Client: The target is a PepSY domain-containing protein from Alphaproteobacteria.

Target sequence: MRNVLIAAAALGLLATPTMVQAQDPVTEEQAISIAERHGMVRLKDVDREDYGWEVEGWTADGREIEVEINHDGTVREIDIDDD

Starting nanobody sequence: QVQLVESGGGLVQAGGSLRLSCVVSGSIFPIYTLGWYRQAPGKQRELVAAILISGILRYVDSVKGRFTISKDNAKKTVYLQMNSLKPEDTADYFCNLNQYGGGYSEVWGQGTQVTVSS

Here is the predicted structure of the unmutated complex.
Amino acid sequence: MRNVLIAAAALGLLATPTMVQAQDPVTEEQAISIAERHGMVRLKDVDREDYGWEVEGWTADGREIEVEINHDGTVREIDIDDD
Amino acid sequence: QVQLVESGGGLVQAGGSLRLSCVVSGSIFPIYTLGWYRQAPGKQRELVAAILISGILRYVDSVKGRFTISKDNAKKTVYLQMNSLKPEDTADYFCNLNQYGGGYSEVWGQGTQVTVSS
Repeated sequence: MRNVLIAAAALGLLATPTMVQAQDPVTEEQAISIAERHGMVRLKDVDREDYGWEVEGWTADGREIEVEINHDGTVREIDIDDD
Repeated sequence: QVQLVESGGGLVQAGGSLRLSCVVSGSIFPIYTLGWYRQAPGKQRELVAAILISGILRYVDSVKGRFTISKDNAKKTVYLQMNSLKPEDTADYFCNLNQYGGGYSEVWGQGTQVTVSS
């Protein structure tokens, strides 16, 4: 039982895009949900980009956040303004 | 066109409770967020609580454990249950809707005043 927990559950689930089918690109709604998991509470704008999606919004403490999301659902970059 | 109408504000003693309501009228997109914000005199408007697209509930730290956001889809109403109120909670409280799917749009209500006396 301990050996089963080491490899499969921790690495596979956390490292793979659980929101995105492996063959299909991330949708707009999925991109927004990914940004929400990274701290966005209020959407400002969402743009389709060559790499995937750029999601802009605000965090709970009012800072602006930008999340760049690849077509496969992985996060390309997160930029949160200092305050 | 979407409209938000808040109610339930008023004057309450510290330690008391209030329940704010926000009625959503009009046609909304299937993908939306709902939230409560507040603004005290001389301060910027701040998040109080939100229901995110993912279904996650978010609260500002100062209200965690005291305030609860909820919604009733049949009544198209968002609630903010405010317990253990403090003078610091005194503010105008605004309902907010963000919606997506035909372009982004954001709607604010006109606000409801909450005054907590010590």

Consultant: All the structures and binding effects discussed here are predictions, not measurements.

Client: Numbering each chain sequentially, the binder's L52 in CDR2 rests against target E36 and V41. Would L52Q be a step backward?

Consultant: Yes, predicted binding worsens, and the candidate has no reliable placement on the target. A polar amide probably suits V41 less well than leucine does. The starting design remains the baseline, which changes only when a candidate beats it.

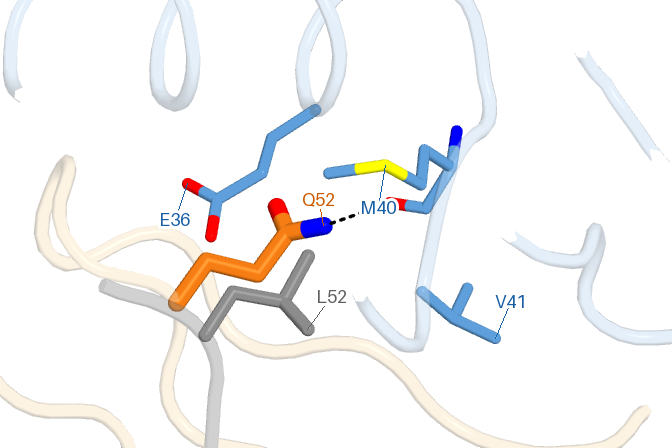
L52Q, with the old side chain gray, the new one orange, and target E36, M40 and V41 blue. Dashes in these pictures mark polar contacts in a single prediction; a bond that most other predictions lack is treated as absent in the text.

Client: Also in CDR2, R58 touches target V41. How does R58M fare against the baseline?

Consultant: It is predicted to fare better, so R58M is kept. Methionine still touches V41, and may suit that hydrophobic neighbor by offering a flexible chain without a charge.

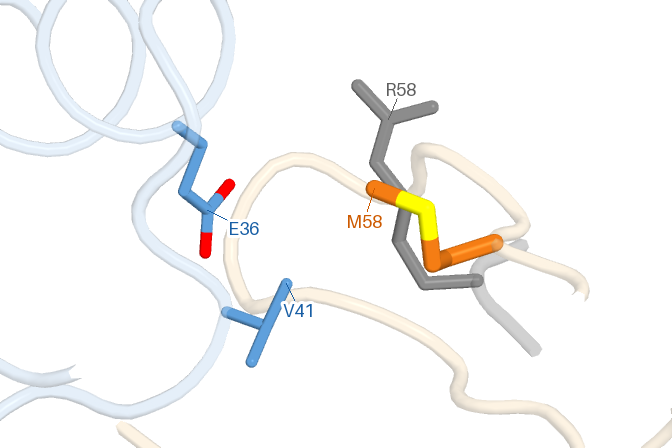
R58M beside target E36 and V41.

Client: In CDR3, N98 hydrogen-bonds to the backbone of target L43. With N98D, is binding tightened or loosened?

Consultant: Seemingly neither, in the predictions, so N98 stays. Aspartate trades that bond for a salt bridge with target R42. Binder I56 gains contact with target E36, while binder Y104 loses target K44. The gains and losses may cancel.

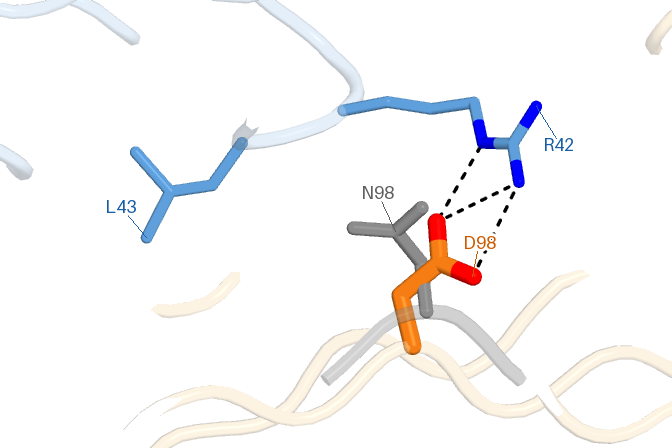
N98D beside target R42 and L43.

Client: I53 in CDR2 lies against target I32 and L43, with a backbone hydrogen bond to E36. Would I53D be a setback?

Consultant: Yes, modelled binding worsens sharply, and no dependable bound arrangement emerges. A carboxylate is probably unwelcome on that hydrophobic patch, especially near the acidic E36.

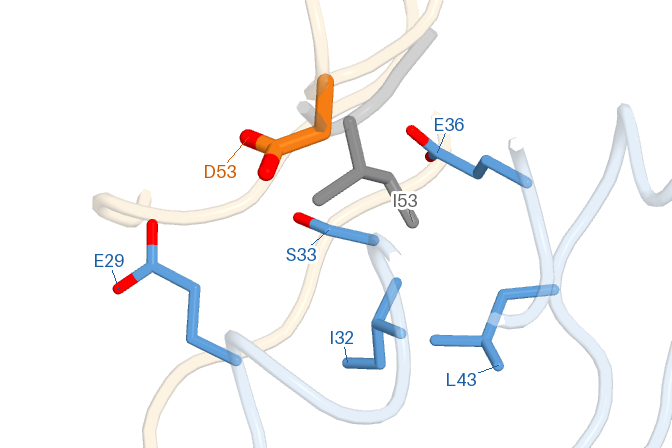
I53D among target I32, E36 and L43.

Client: Y100 in CDR3 touches target L43 and hydrogen-bonds to D45. How does Y100H compare?

Consultant: It is predicted to fare far worse. Histidine hydrogen-bonds to target E28 and touches E28, L43 and V46, and binder I31 reaches target E29. But the D45 bond disappears and binder I53 leaves L43, losses that seem to outweigh the gains.

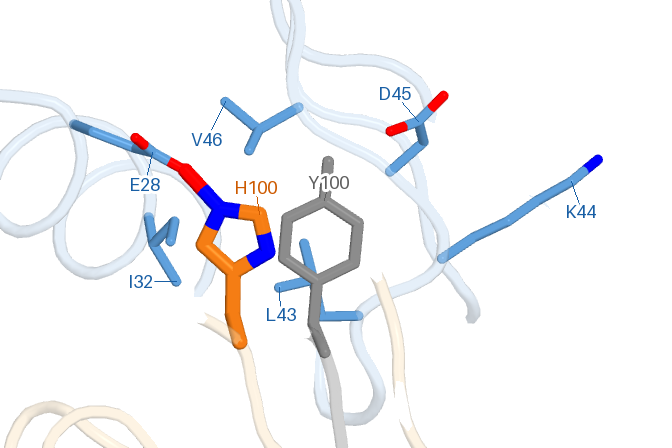
Y100H with target E28, L43, D45 and V46.

Client: Does Y100L, replacing that same partner of target L43 and D45, tighten or loosen binding?

Consultant: The predictions say it loosens. Leucine meets target E28, I32, L43 and V46, and binder I31 gains target E29. The hydrogen bond to L43's backbone passes from binder N98 to Y104. Again the D45 bond and binder I53's contact with L43 go, suggesting that tyrosine's reach and hydroxyl matter.

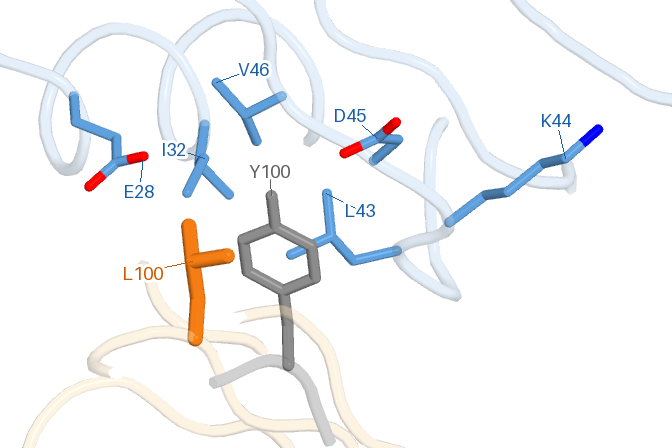
Y100L with target E28, I32, L43, D45 and V46.

Client: Back to L52, which leans on target E36 and V41. Would L52W be a step backward?

Consultant: Yes, a large one for computed binding, with no trustworthy pose. Tryptophan is hydrophobic, but its double ring may be too bulky for the space leucine fills.

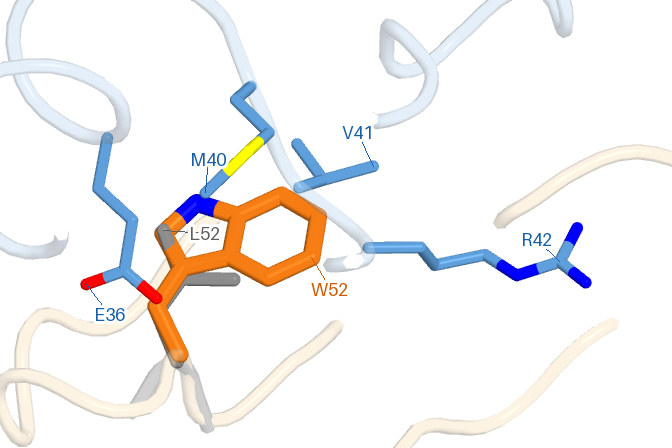
L52W laid onto the earlier design's pose, near target E36, M40, V41 and R42.

Client: How does I53L fare, given isoleucine's contacts with target I32 and L43 and its backbone bond to E36?

Consultant: Far worse, by prediction. Leucine keeps I32 and the E36 bond, but touches target E29 instead of L43. Binder Y100 gains I32, and the bond to L43's backbone shifts from binder N98 to Y104. As these side chains are isomers, the position of the branch probably determines the fit.

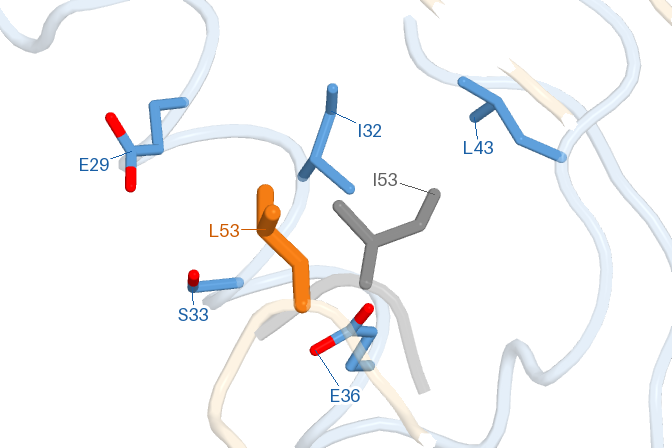
I53L among target E29, I32, E36 and L43.

Client: Y104 in CDR3 hydrogen-bonds to target R42 and rests on K44 and W58. Is binding tighter or looser with Y104I?

Consultant: Looser, as modelled. Isoleucine contacts target L43, K44 and D45, giving up R42 and W58, and binder I53 loses L43. Leaving the broad ring of W58 may be part of the cost.

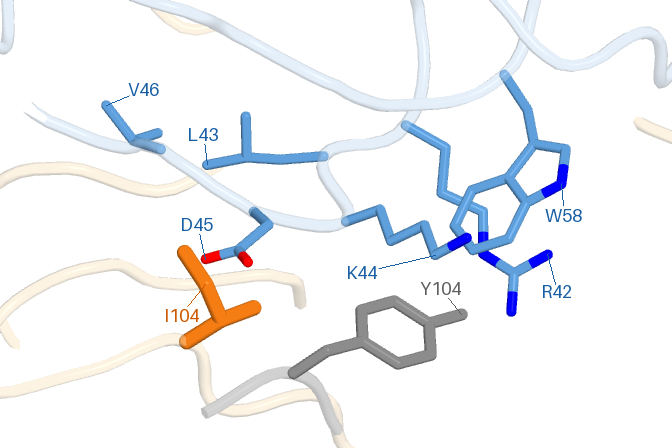
Y104I with target R42, L43, K44, D45 and W58.

Client: S54 in CDR2 touches target S33 and hydrogen-bonds to E36 through both backbone and side chain. Would S54Y set the binder back?

Consultant: Yes, predicted binding is much weaker, and the candidate's placement is uncertain. Serine holds its hydroxyl close to the backbone, so both can reach E36. Tyrosine probably cannot, and may crowd the target helix.

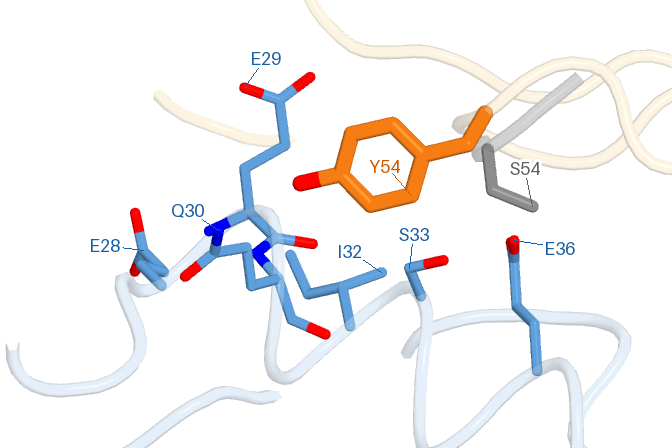
S54Y laid onto the earlier design's pose, near target E29, I32, S33 and E36.

Client: How does Y104F compare with the baseline, where tyrosine engages target R42, K44 and W58?

Consultant: It is expected to fare worse. Phenylalanine touches only target L43. Removing the hydroxyl rules out its bond to R42 and may let the ring settle away from K44 and W58.

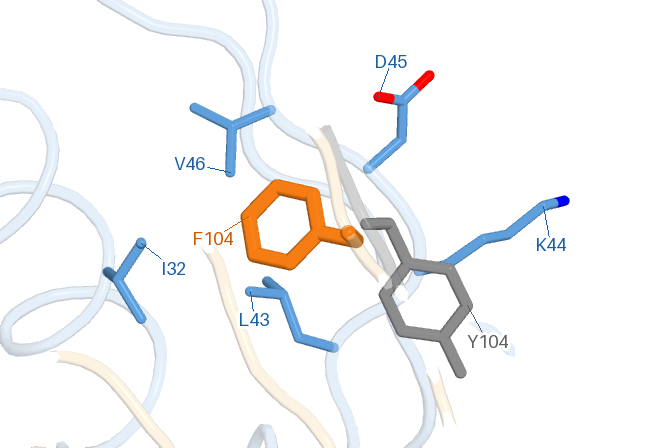
Y104F, with the old binder laid onto the new pose, near target L43, K44 and D45.

Client: With L52S, at the leucine touching target E36 and V41, is binding tightened or loosened?

Consultant: Greatly loosened in the predictions, with no convincing pose. Serine is probably too small and polar to cover V41. Together with glutamine and tryptophan, it points to a need for a medium-sized hydrophobic side chain.

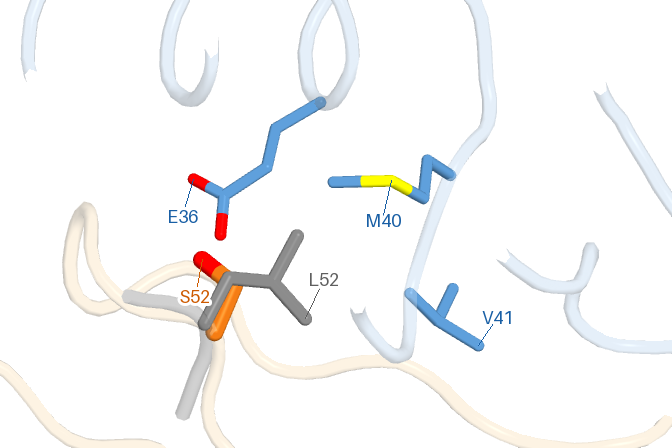
L52S beside target E36, M40 and V41.

Client: In CDR1, I31 sits against target I32. Would I31V be a step backward?

Consultant: Yes, computed binding worsens. Valine, one carbon smaller, only grazes I32, so the likely cost is lost hydrophobic contact.

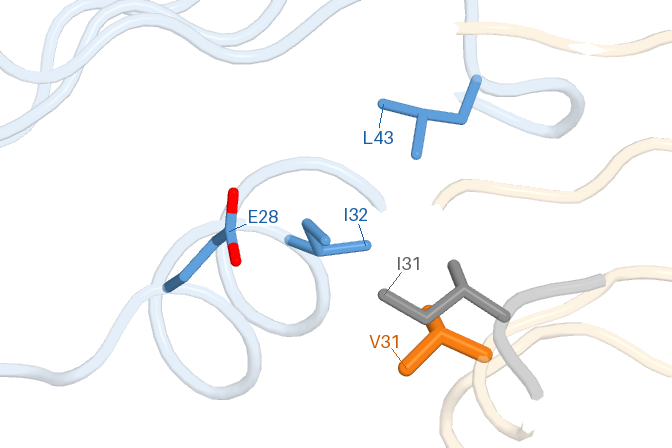
I31V near target E28, I32 and L43.

Client: How does N98P fare, replacing the asparagine bonded to the backbone of target L43?

Consultant: Far worse, the predictions indicate, and how it would sit is unclear. Proline cannot supply that hydrogen bond, and its rigid ring may distort CDR3. Since aspartate gives up the bond without evident cost, distortion seems the likelier cause.

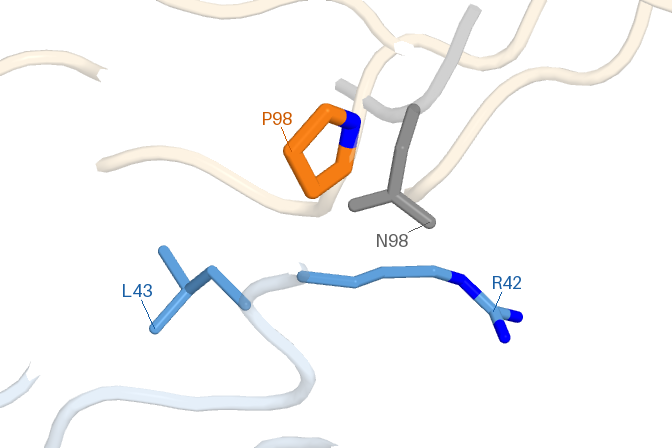
N98P beside target R42 and L43.

Client: Returning to I53, with its hold on target I32, L43 and E36, does I53N tighten or loosen binding?

Consultant: It loosens modelled binding. Asparagine keeps I32 and the backbone bond to E36, and adds a hydrogen bond to target S33. However, neither it nor binder Y100 now rests on L43. The new bond apparently cannot make up for isoleucine's fit.

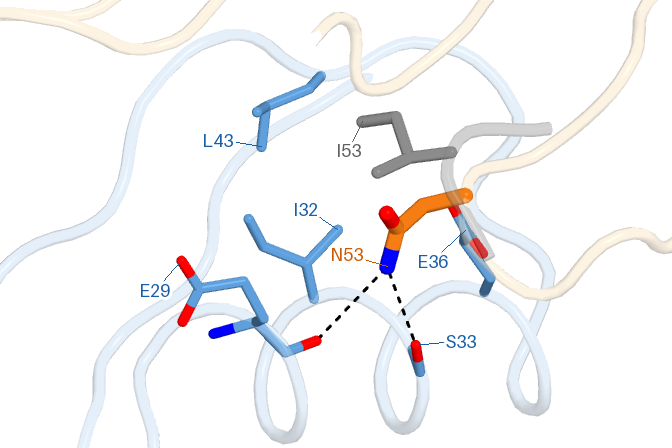
I53N among target I32, S33, E36 and L43.

Client: Would I31R, changing the CDR1 residue that touches target I32, be a setback?

Consultant: No, a predicted step forward, and I31R joins R58M in the baseline. Arginine keeps I32, lies along target E28 and forms salt bridges with E28 and E29. Binder I56 gains target E36 and R37, though binder N98 loses its bond to target L43. Arginine's long stem likely preserves the packing while its positive tip complements the acidic helix.

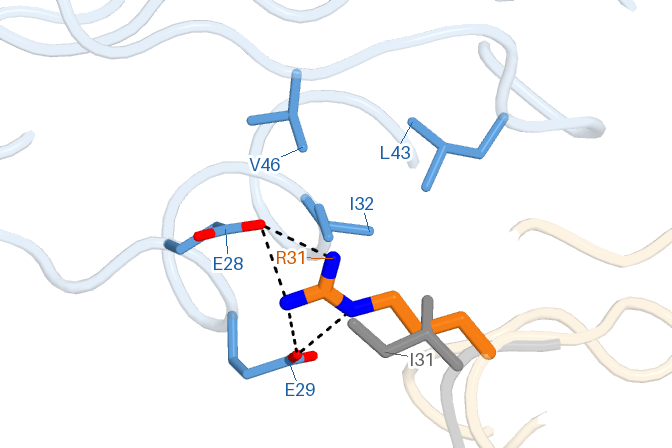
I31R near target E28, E29 and I32.

Client: In this baseline, N98 rests against target R42. How does N98F compare?

Consultant: It is predicted to fare far better, so N98F is carried forward too. Phenylalanine keeps R42 and adds target W58. An aromatic ring can lie against both arginine and tryptophan, which plausibly explains the gain.

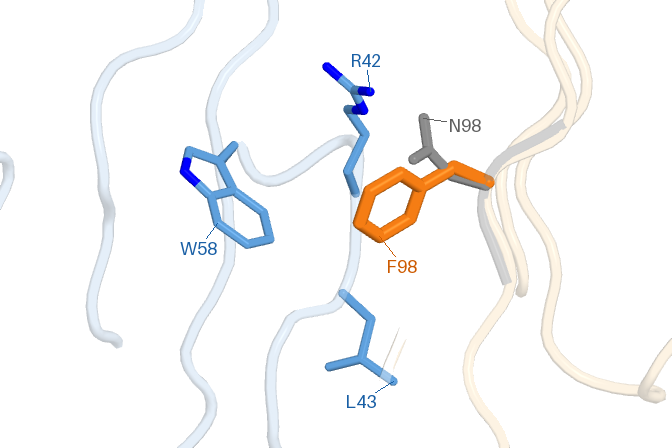
N98F with target R42, L43 and W58.

Client: T33 in CDR1 hydrogen-bonds to the backbone of target V41. With T33G, is binding tightened or loosened?

Consultant: Loosened a great deal, as computed, leaving no credible bound arrangement. Glycine has no side chain to make that bond, and may also leave the loop too flexible.

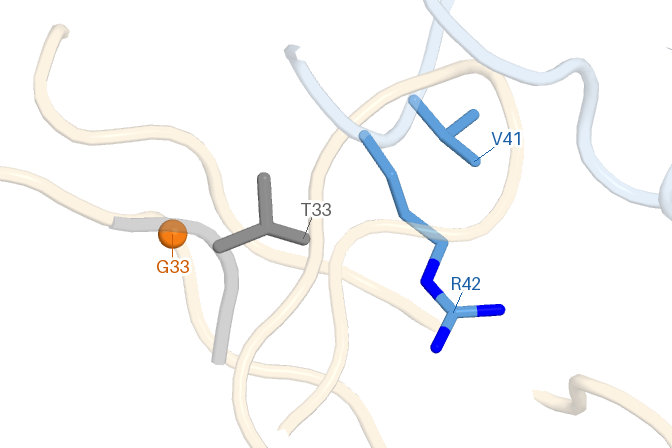
T33G laid onto the earlier design's pose, beside target V41 and R42.

Client: Y104 now lies against target K44 and W58. Would Y104L be a step backward?

Consultant: No, predicted binding more or less stands still, so Y104 stays. Leucine keeps both contacts, whereas isoleucine and phenylalanine lose W58, suggesting that reaching it matters more than aromaticity. Those swaps belong to an earlier baseline, though, so the comparison is imperfect.

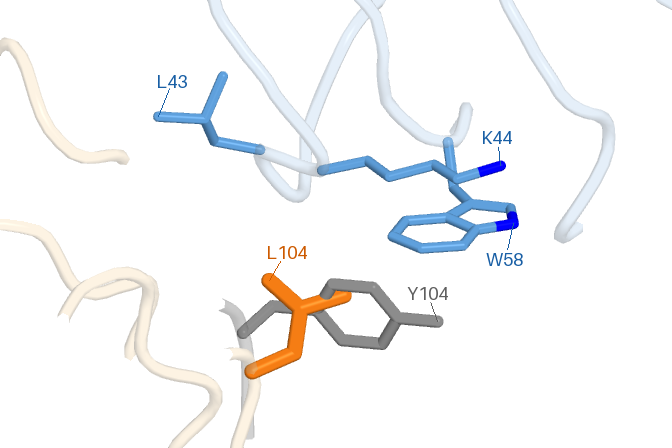
Y104L beside target L43, K44 and W58.

Client: Which design comes out best overall?

Consultant: The one with I31R+R58M+N98F. It is predicted to bind far better than the starting nanobody, and its interface is modelled with confidence.

Final sequence: QVQLVESGGGLVQAGGSLRLSCVVSGSIFPRYTLGWYRQAPGKQRELVAAILISGILMYVDSVKGRFTISKDNAKKTVYLQMNSLKPEDTADYFCNLFQYGGGYSEVWGQGTQVTVSS

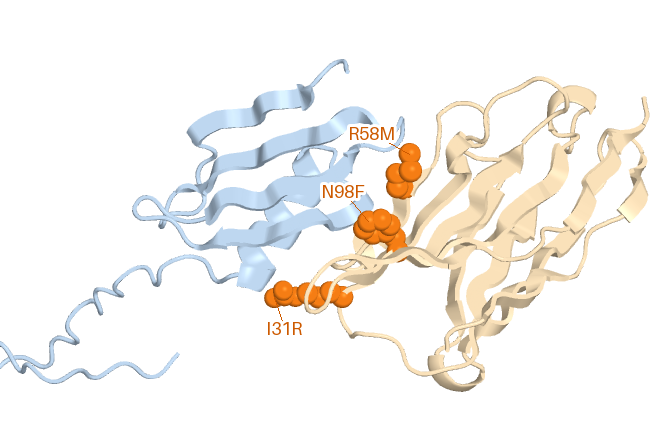
The whole final complex, with the target pale blue, the binder pale orange and the side chains of I31R+R58M+N98F as orange spheres.

Client: So what does this target want from a binder?

Consultant: Along the target helix, the predictions favor a long, positive side chain at binder position 31, pairing with target E28 and E29 while covering I32. In CDR2 they favor precise shapes: leucine at 52 against target E36 and V41, isoleucine at 53 spanning target I32 and L43, and a small serine at 54 bonding to target E36.

On the target's strands, they favor binder T33 bonding to the backbone of V41, an aromatic ring at 98 against target R42 and W58, and tyrosine at 100 reaching target D45. With binder F98 present, either tyrosine or leucine at 104 covers target K44 and W58. Uncharged methionine is preferred to arginine at binder position 58, and ends up beside target A60, as does framework L47. Binder I56 touches target E36 and R37, and binder E106 forms a salt bridge with target R42, but no swap tests L47, I56 or E106.

The predictions argue against polar residues at binder positions 52 and 53, bulky rings at 52 and 54, a shorter side chain at 31, glycine at 33 and proline at 98. Even conservative-looking swaps such as I53L and Y104F weaken modelled binding, so shape appears to count as much as chemical class.